Designing a minibinder against ribosomal RNA large subunit methyltransferase H

The surface this binder covers is a largely hydrophobic patch formed by neighboring helices and a loop, with charged and polar residues around its rim. It belongs to ribosomal RNA large subunit methyltransferase H from an unclassified Candidatus Omnitrophota bacterium, and the sequence may represent just one domain. Every structure here is modelled, and every effect on binding is judged from a predicted interface rather than measured.

Target sequence: MHIKFSLAWARPGQMVSKAFKSSGAYLLMHDYISRISRFFPCEASEYSPKMKAAVWVCERDKKSKTLSSEDLAKELGKVMNSGAQELQVVIGGADGFTAERLEAMKPVLRWSFGPLTLPHELAAVVAAEQVYRALTILRNHPYHSGH

Starting binder sequence: SGDDDDDEKLLKKLDEAFDLLKKTAEEIFKKEPDVKEILKAFRNILDGNDDRIDRLAAKGPESKKKLAEVLKAKVKDFKEVIDNYLAEKAAAAQ

Folding the sequences together gives this model.
């Protein structure tokens, strides 16, 4: 299974590093992509719909769920068992998504980090960290210990 | 040398990123929303960089060691602020 962090504000063909105004946020995002890559092929890119992909949308919306790391690990396990070839974790830009766009993506999970709207570059970093933590829970890796 | 210059750039990028986390955490503390998973993610991001900062503090020119030690102290203080906040909220919820 491939894991892709789809940055909705990134333009087609744009280098991912150029999609970040904060070079520090890009650094942290890249670090977590590298850590995830030890489990599954992982990258960040613009959003591009793909057949046989499961879609998670990171957006604060009325249908969104705030999840513990253990619950997120269960959701990741469901995708792994579904036969999906790719998990796309879609992070919205500063303007988010319309309800029509959200429905059109056919997400299997609408994922919220809580009632606070994060700057979109931090939302990408948090999403990557939380996916990495969920993977470490599924693999009994010590990263998740003590939190 | 050039490797030490790259290391100093890396330390400055980490400092910038952690300042961004800190500014966001300060908005959380001020508004008091239920965002413990965000703060736990920040705490994990800080922990995940401890070894890198320690290695950068251990070797090279004094300027690099000083940048790494300042950042290490900032990380320690920020971890304590997050931990105290989460502990206070857990106590208030009981």
């Amino acid at each position: 299974m491939h894991i892709k962090f789809s940055l909705a504000w990134a333009r087609p063909g744009q280098m991912v590093s150029k999609a970040f105004k904060s070079s520090g946020a890009y650094l942290l995002m890249h670090d977590y992509i590298s850590r995830i890559s030890r489990f599954f092929p992982c990258e960040a890119s613009e959003y591009s719909p793909k057949m046989k992909a499961a879609v998670w949308v990171c957006e604060r919306d009325k249908k969104s769920k705030t999840l513990s790391s253990e619950d997120l690990a269960k959701e990741l396990g469901k995708v792994m068992n579904s036969g999906a070839q790719e998990l796309q974790v879609v992070i919205g830009g500063a303007d988010g998504f319309t309800a029509e766009r959200l429905e059109a993506m056919k997400p299997v999970l609408r994922w919220s980090f809580g009632p606070l709207t994060l700057p979109h570059e931090l939302a990408a970093v948090v999403a990557a960290e939380q996916v990495y933590r969920a993977l470490t829970i599924l693999r009994n890796h010590p990263y998740h210990s003590g939190h | 040398s050039g490797d030490d210059d790259d290391d100093e750039k890396l330390l400055k990028k980490l400092d910038e990123a952690f300042d961004l986390l800190k500014k966001t955490a300060e908005e959380i503390f001020k508004k008091e929303p239920d965002v413990k998973e965000i703060l736990k993610a920040f705490r994990n991001i800080l922990d995940g960089n401890d070894d890198r900062i320690d290695r950068l503090a251990a070797k090279g020119p004094e300027s690099k060691k000083k940048l790494a030690e300042v950042l290490k102290a900032k990380v320690k203080d920020f971890k304590e602020v997050i931990d105290n906040y989460l502990a206070e909220k857990a106590a208030a919820a009981q």

The 94-residue binder initially lays its first helix across the target's Gly24, Leu27, Leu28 and Leu122. Its second helix runs from the target's Phe113 to Leu118 loop toward Glu129, Tyr32 and Arg35. All edits are to the binder, and each design is compared with the template, meaning the best design so far.

1. Q: What happens when Ile45, in the second helix, goes to Phe? A: The design underperforms badly in silico. Ile45 rests against the target's Leu28 and Tyr32, whereas with Phe the binder has no reliable docked position. The ring is probably too bulky for this site.

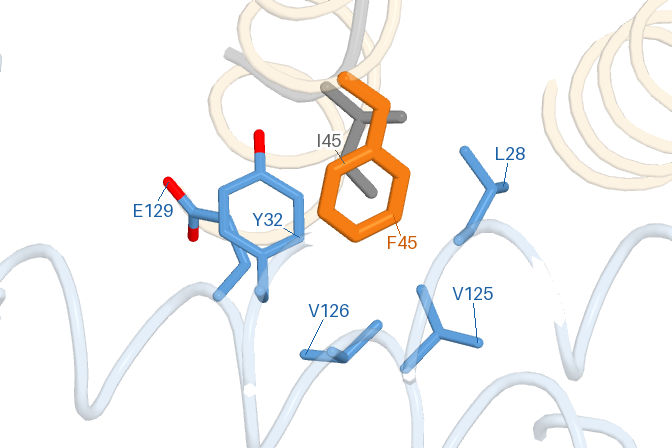
Ile45 to Phe, with the old side chain gray, the new one orange, and target residues Leu28, Tyr32, Val125, Val126 and Glu129 blue. Each close-up shows one of several predicted models, with close polar atoms joined by dashes; the description keeps to bonds found in a majority of the models.

2. Q: How do Glu16 to Lys and Asp47 to Leu fare together? A: They make a far poorer predicted binder. Glu16, in the first helix, hydrogen-bonds to the target's Ser23 and the backbone of Gly24, while Lys finds no lasting partner. Leu47, in the second helix, gains packing against the target's His147. Losing the hydrogen bonds may outweigh that gain, though neither edit is tested alone.

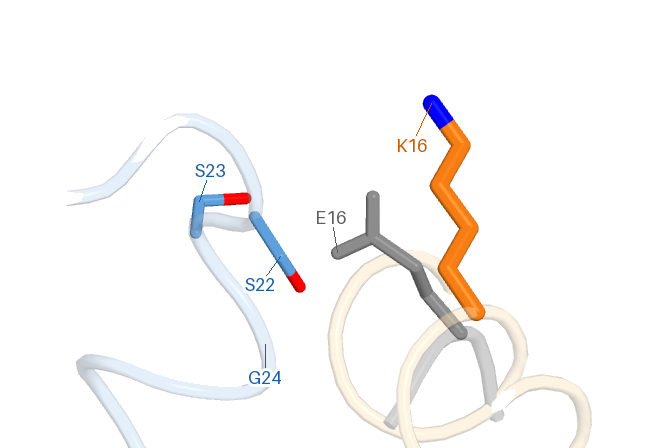
Glu16 to Lys beside the target's Ser22, Ser23 and Gly24.

3. Q: What about Phe18 to Trp in the first helix, with Glu37 to Leu in the second? A: Binding is predicted to weaken sharply. Trp18 reaches the target's Leu28, and Leu37 trades glancing contacts around Ser68 and Gln130 for packing on Phe113. The binder's Asn44 loses the target's Tyr143. The added packing does not explain the loss, but Leu may be ill suited to that polar rim.

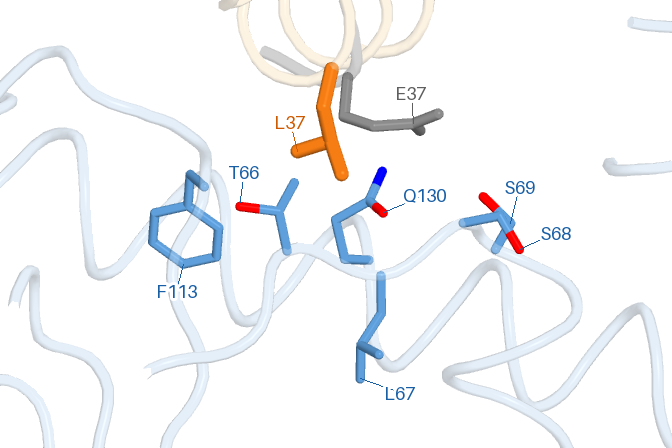
Glu37 to Leu among the target's Thr66, Leu67, Ser68, Ser69, Phe113 and Gln130.

4. Q: What follows from Phe42 to Trp and Ile45 to Leu, both in the second helix? A: By the model, this design is much less likely to bind. In the template, Phe42 meets the target's Leu122, and Ile45 meets Leu28 and Tyr32. The edited binder cannot be placed with confidence. A larger ring, different branching or both may spoil the fit.

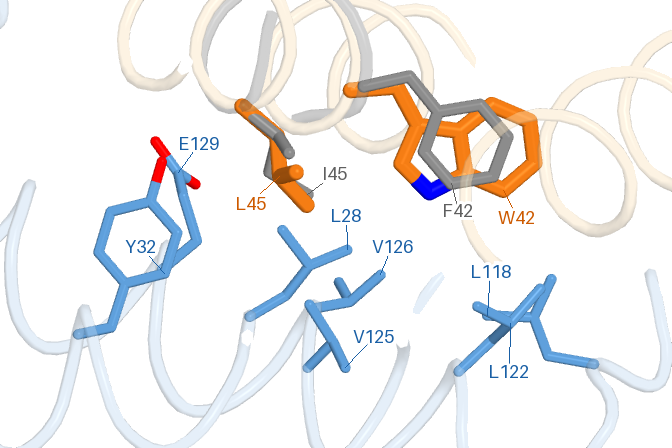
Phe42 to Trp and Ile45 to Leu near the target's Leu28, Tyr32, Leu122 and Val126.

5. Q: How does Ala17 to Asn, in the first helix, compare? A: It is a far poorer predicted binder. Ala17 lies against the target's Gly24 and Leu28, and with Asn the docking becomes uncertain. Burying a polar amide on this nonpolar surface is plausibly costly.

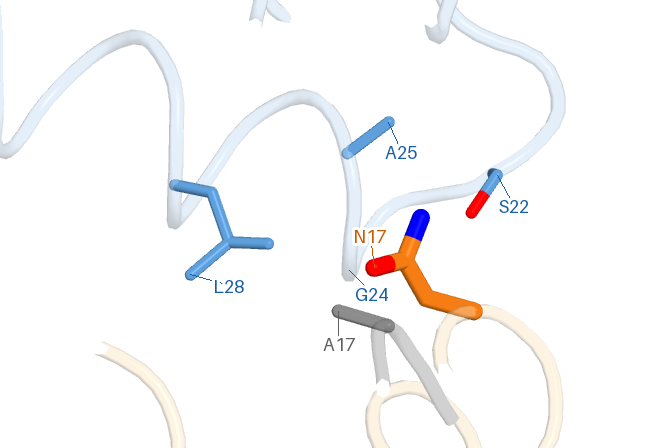
Ala17 to Asn near the target's Ser22, Gly24, Ala25 and Leu28.

6. Q: What does Asp34 to Leu do in the loop before the second helix? A: It is predicted to weaken binding. Asp34 only grazes the target's Gly114 and Pro115, and Leu makes no consistent contact. Some packing appears elsewhere, so the contacts leave the result unexplained. Asp often stabilizes the start of a helix, a role Leu could not fill.

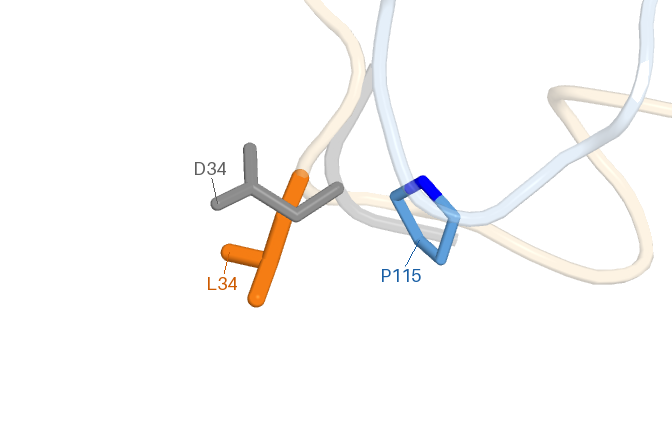
Asp34 to Leu near the target's Pro115.

7. Q: What comes of Ile38 to Val and Asn49 to Ile, both in the second helix? A: The design outperforms the template in silico. The smaller Val38 keeps the contacts with the target's Phe113 and Leu118. Ile49 packs against the target's Leu28, which Asn only brushed, and the first helix gains some contacts and loses others. Covering Leu28 with a hydrophobic side chain may help, but the credit belongs to the pair. Both edits enter the template.

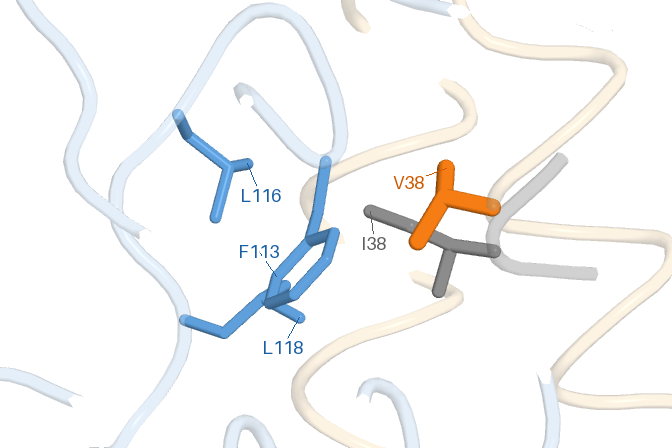
Ile38 to Val beside the target's Phe113, Leu116 and Leu118.

8. Q: What is the effect of Ala17 to Phe? A: This is a better predicted binder. In the current template, Ala17 packs only against the target's Gly24. Phe also reaches Ala25, Leu28, Leu122 and Val125, bridging two target helices, although the binder's Leu14 loses Leu28. The tiny Gly24 and Ala25 apparently leave room for a ring. Phe17 joins Val38 and Ile49 in the template.

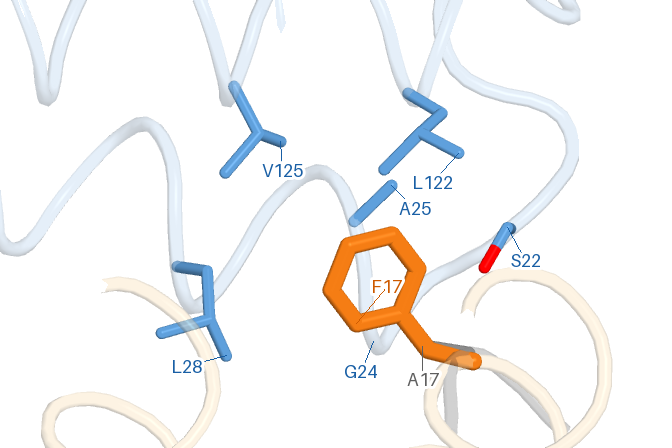
Ala17 to Phe among the target's Gly24, Ala25, Leu28, Leu122 and Val125.

9. Q: How do Phe17 to Gly and Thr24 to Ser, both in the first helix, perform? A: They underperform by a wide margin in silico. Gly17 hardly reaches the target's Gly24 and Leu28, and Ser24 loosens the contact Thr made with the target's Leu122. Both edits remove nonpolar bulk, probably leaving the interface underfilled.

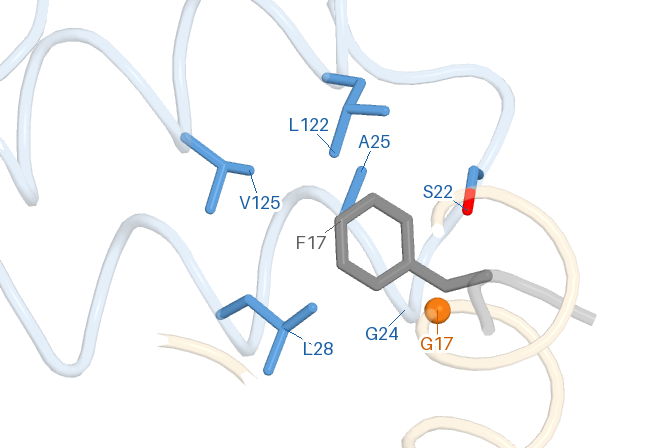
Phe17 to Gly near the target's Gly24, Ala25, Leu28, Leu122 and Val125.

10. Q: What if Phe17 goes to Met and Ile45 to Pro? A: The model rates this design less likely to bind. Met17 keeps the target's Gly24, Ala25 and Leu28 but misses Leu122 and Val125. Pro45 gives up the packing that Ile now makes on the target's Val125, Val126 and Glu129, and the binder shifts position. Proline may also distort the helix, so the loss cannot be assigned to Met.

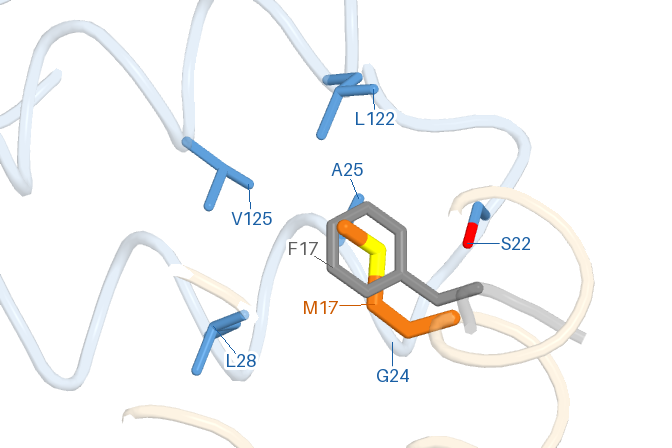
Phe17 to Met near the target's Gly24, Ala25, Leu28, Leu122 and Val125.

11. Q: And Phe17 to Gly alone? A: A large loss of binding is predicted. The ring's packing gives way to faint contact with the target's Gly24, Ala25 and Leu28, and the binder's Arg55 loses its salt bridge to the target's Asp31. New hydrogen bonds from the binder's Glu16 to the target's Ser23 do not compensate. This edit suffices for a large drop without Ser24, probably by emptying the site and loosening the helix.

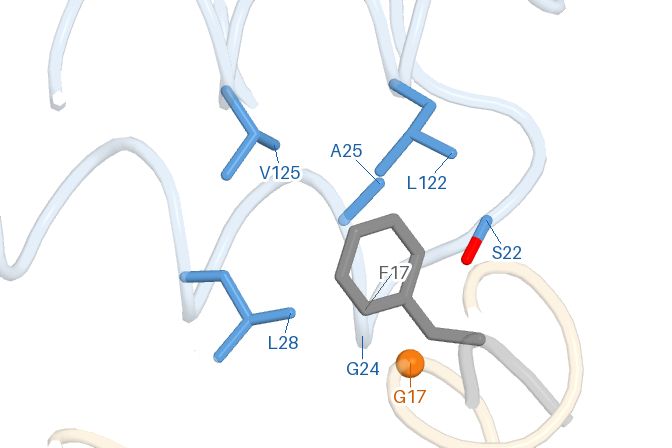
Phe17 to Gly with the target's Ser22, Gly24, Ala25, Leu28, Leu122 and Val125.

12. Q: How does Ala41 to Ser, in the second helix, fare? A: Predicted binding is about unchanged. Ala41 rests on the target's Gln130, while Ser packs against Val126 and hydrogen-bonds to Glu129, Gln130 and Arg133. The new bonds may merely repay the cost of removing water from these polar groups. The template keeps Ala41.

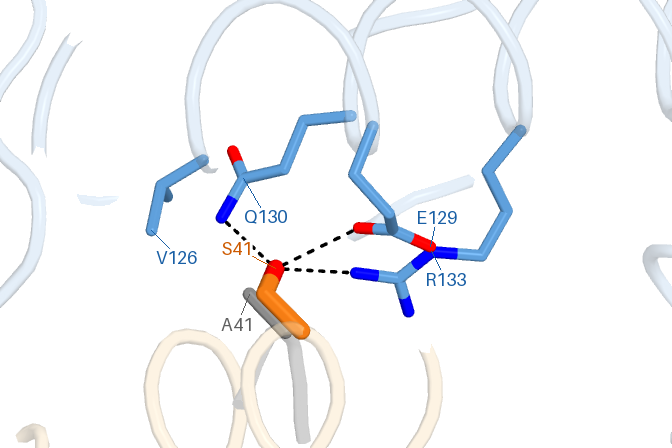
Ala41 to Ser beside the target's Val126, Glu129, Gln130 and Arg133.

13. Q: What about Ala41 to Arg with Asp51 to Trp, further along the same helix? A: The result is a poorer predicted binder. Arg41 hydrogen-bonds to the target's Gln130 and Leu67 backbone, and packs against Val126. Trp51, however, replaces a salt bridge to the target's Arg35 with only slight contact. The lost charge pair is a plausible cause, as is crowding by Arg41.

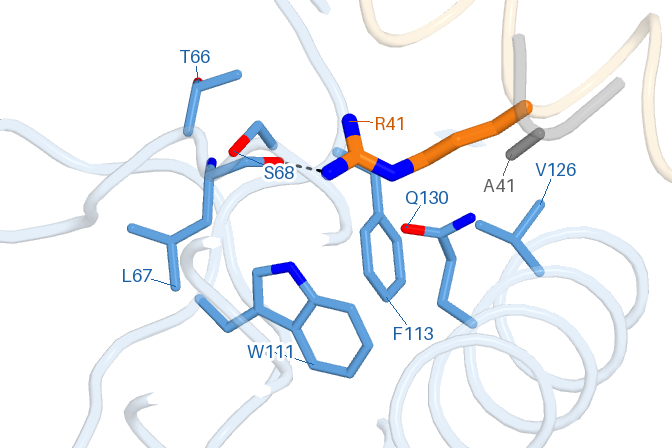
Ala41 to Arg near the target's Leu67, Phe113, Val126 and Gln130.

14. Q: What does Asp77 to Asn do in the third helix? A: It performs about the same in silico. Neither side chain makes steady contact with the target, so this charge seems to matter little. The edit is not carried forward.

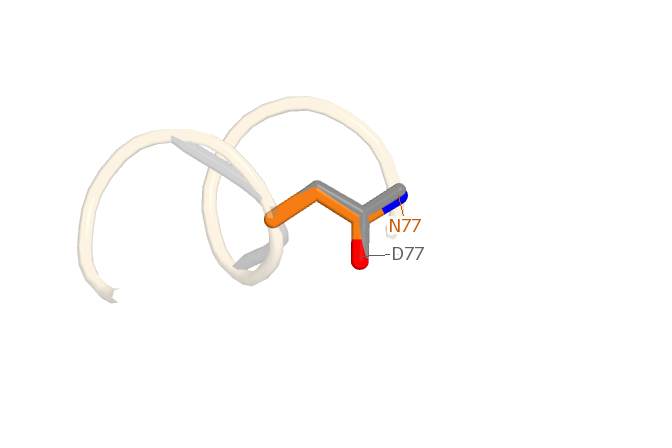
Asp77 to Asn, with no target residue close enough to be drawn.

15. Q: How do Phe17 to Asn and Phe42 to Tyr compare with the template? A: They are predicted to weaken binding greatly. Asn17 hydrogen-bonds to the target's Ser22 but loses Leu28, Leu122 and Val125. Tyr42 keeps the target's Leu122 and Val126 but loses Leu118. Both bring polar groups to hydrophobic sites, and the loss is consistent with Asn17 in design 5.

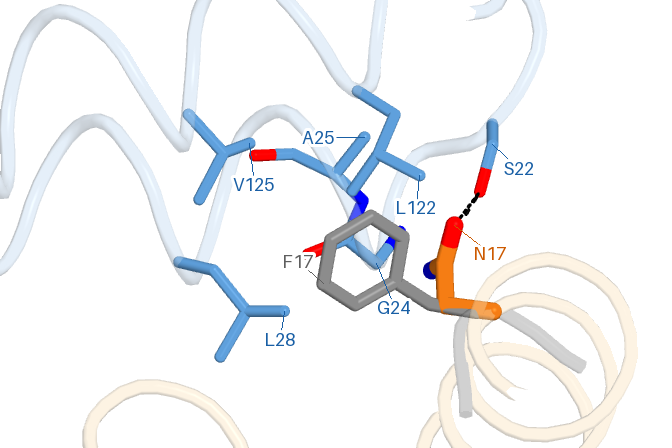
Phe17 to Asn near the target's Ser22, Gly24, Ala25 and Leu28.

16. Q: What happens with Phe17 to Val and Phe42 to Val? A: The design is much less likely to bind, by the model. Val17 covers the target's Gly24, Ala25 and Leu28 but falls short of Leu122 and Val125. Val42 has no steady contact where Phe met the target's Leu118, Leu122 and Val126. Hydrophobic character seems insufficient without reach.

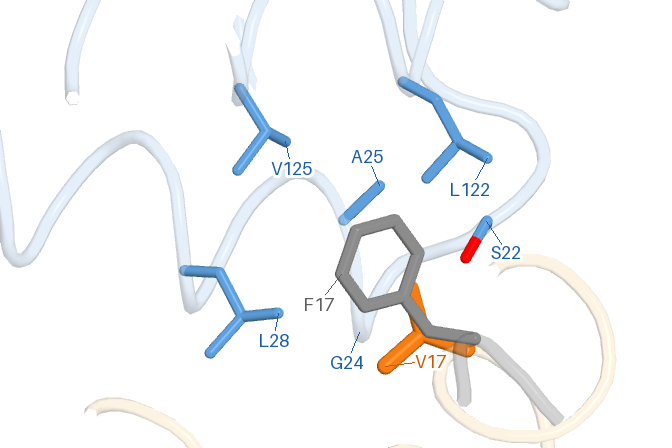
Phe17 to Val near the target's Gly24, Ala25, Leu28, Leu122 and Val125.

17. Q: What is the outcome of Phe17 to Gly with Val38 to Ile? A: It underperforms heavily in silico. Gly17 again only skims the target, while Ile38 keeps the target's Leu118 and exchanges Phe113 for Val126. Since Gly17 alone causes a large drop, this says little about Ile versus Val.

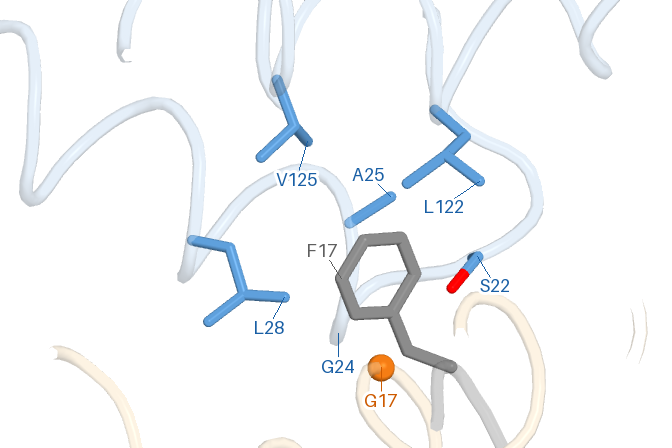
Phe17 to Gly beside the target's Gly24, Ala25 and Leu28.

18. Q: How do Val38 to Ala and Arg52 to Ser, both in the second helix, fare? A: Together they make a poorer predicted binder. Ala38 only grazes the target's Phe113 and no longer packs on Leu118. Ser52 loses both the packing of Arg against the target's Leu27 and its salt bridge to Asp31. Either shortening could account for the decline.

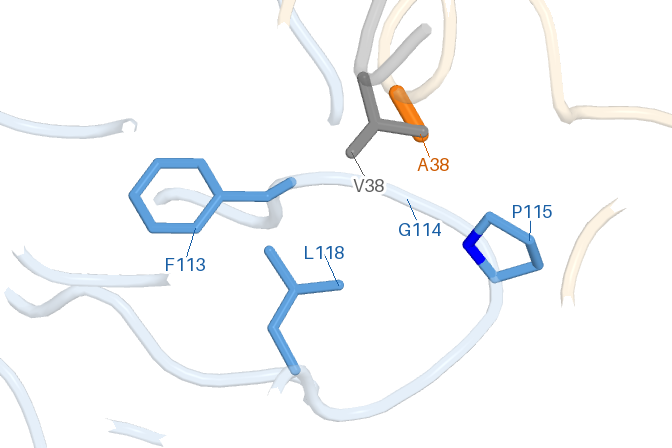
Val38 to Ala near the target's Phe113, Gly114, Pro115 and Leu118.

The best overall is design 8, carrying Ala17 to Phe, Ile38 to Val and Asn49 to Ile. It is a far better predicted binder than the starting design, with a confidently modelled interface.

Final binder sequence: SGDDDDDEKLLKKLDEFFDLLKKTAEEIFKKEPDVKEVLKAFRNILDGIDDRIDRLAAKGPESKKKLAEVLKAKVKDFKEVIDNYLAEKAAAAQ

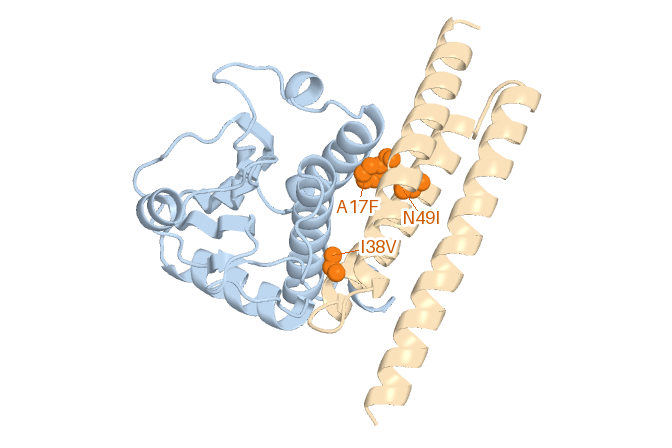
The final complex, with the target pale blue, the binder pale orange and the side chains that differ from the start as orange spheres.

The predictions favor a well-filled hydrophobic center. The clearest preference is for Phe at binder position 17, spanning the target's Gly24, Ala25, Leu28, Leu122 and Val125. Ile45 suits the target's Val125 and Val126 better than a bulky ring appears to. Evidence from paired edits supports Phe42 over the target's Leu118, Leu122 and Val126, Val38 against Phe113 and Leu118, and Ile49 on Leu28.

At the rim, the predictions favor retaining the binder's Glu16, Asp34 and Glu37, along with Asp51 opposite the target's Arg35 and Arg52 opposite its Asp31, though only Asp34 is tested alone. Position 41 accepts Ala or Ser, with no predicted gain from the extra hydrogen bonds. The model disfavors Gly or Asn at 17, Phe at 45, and designs that shrink central side chains or give up the rim's salt bridges.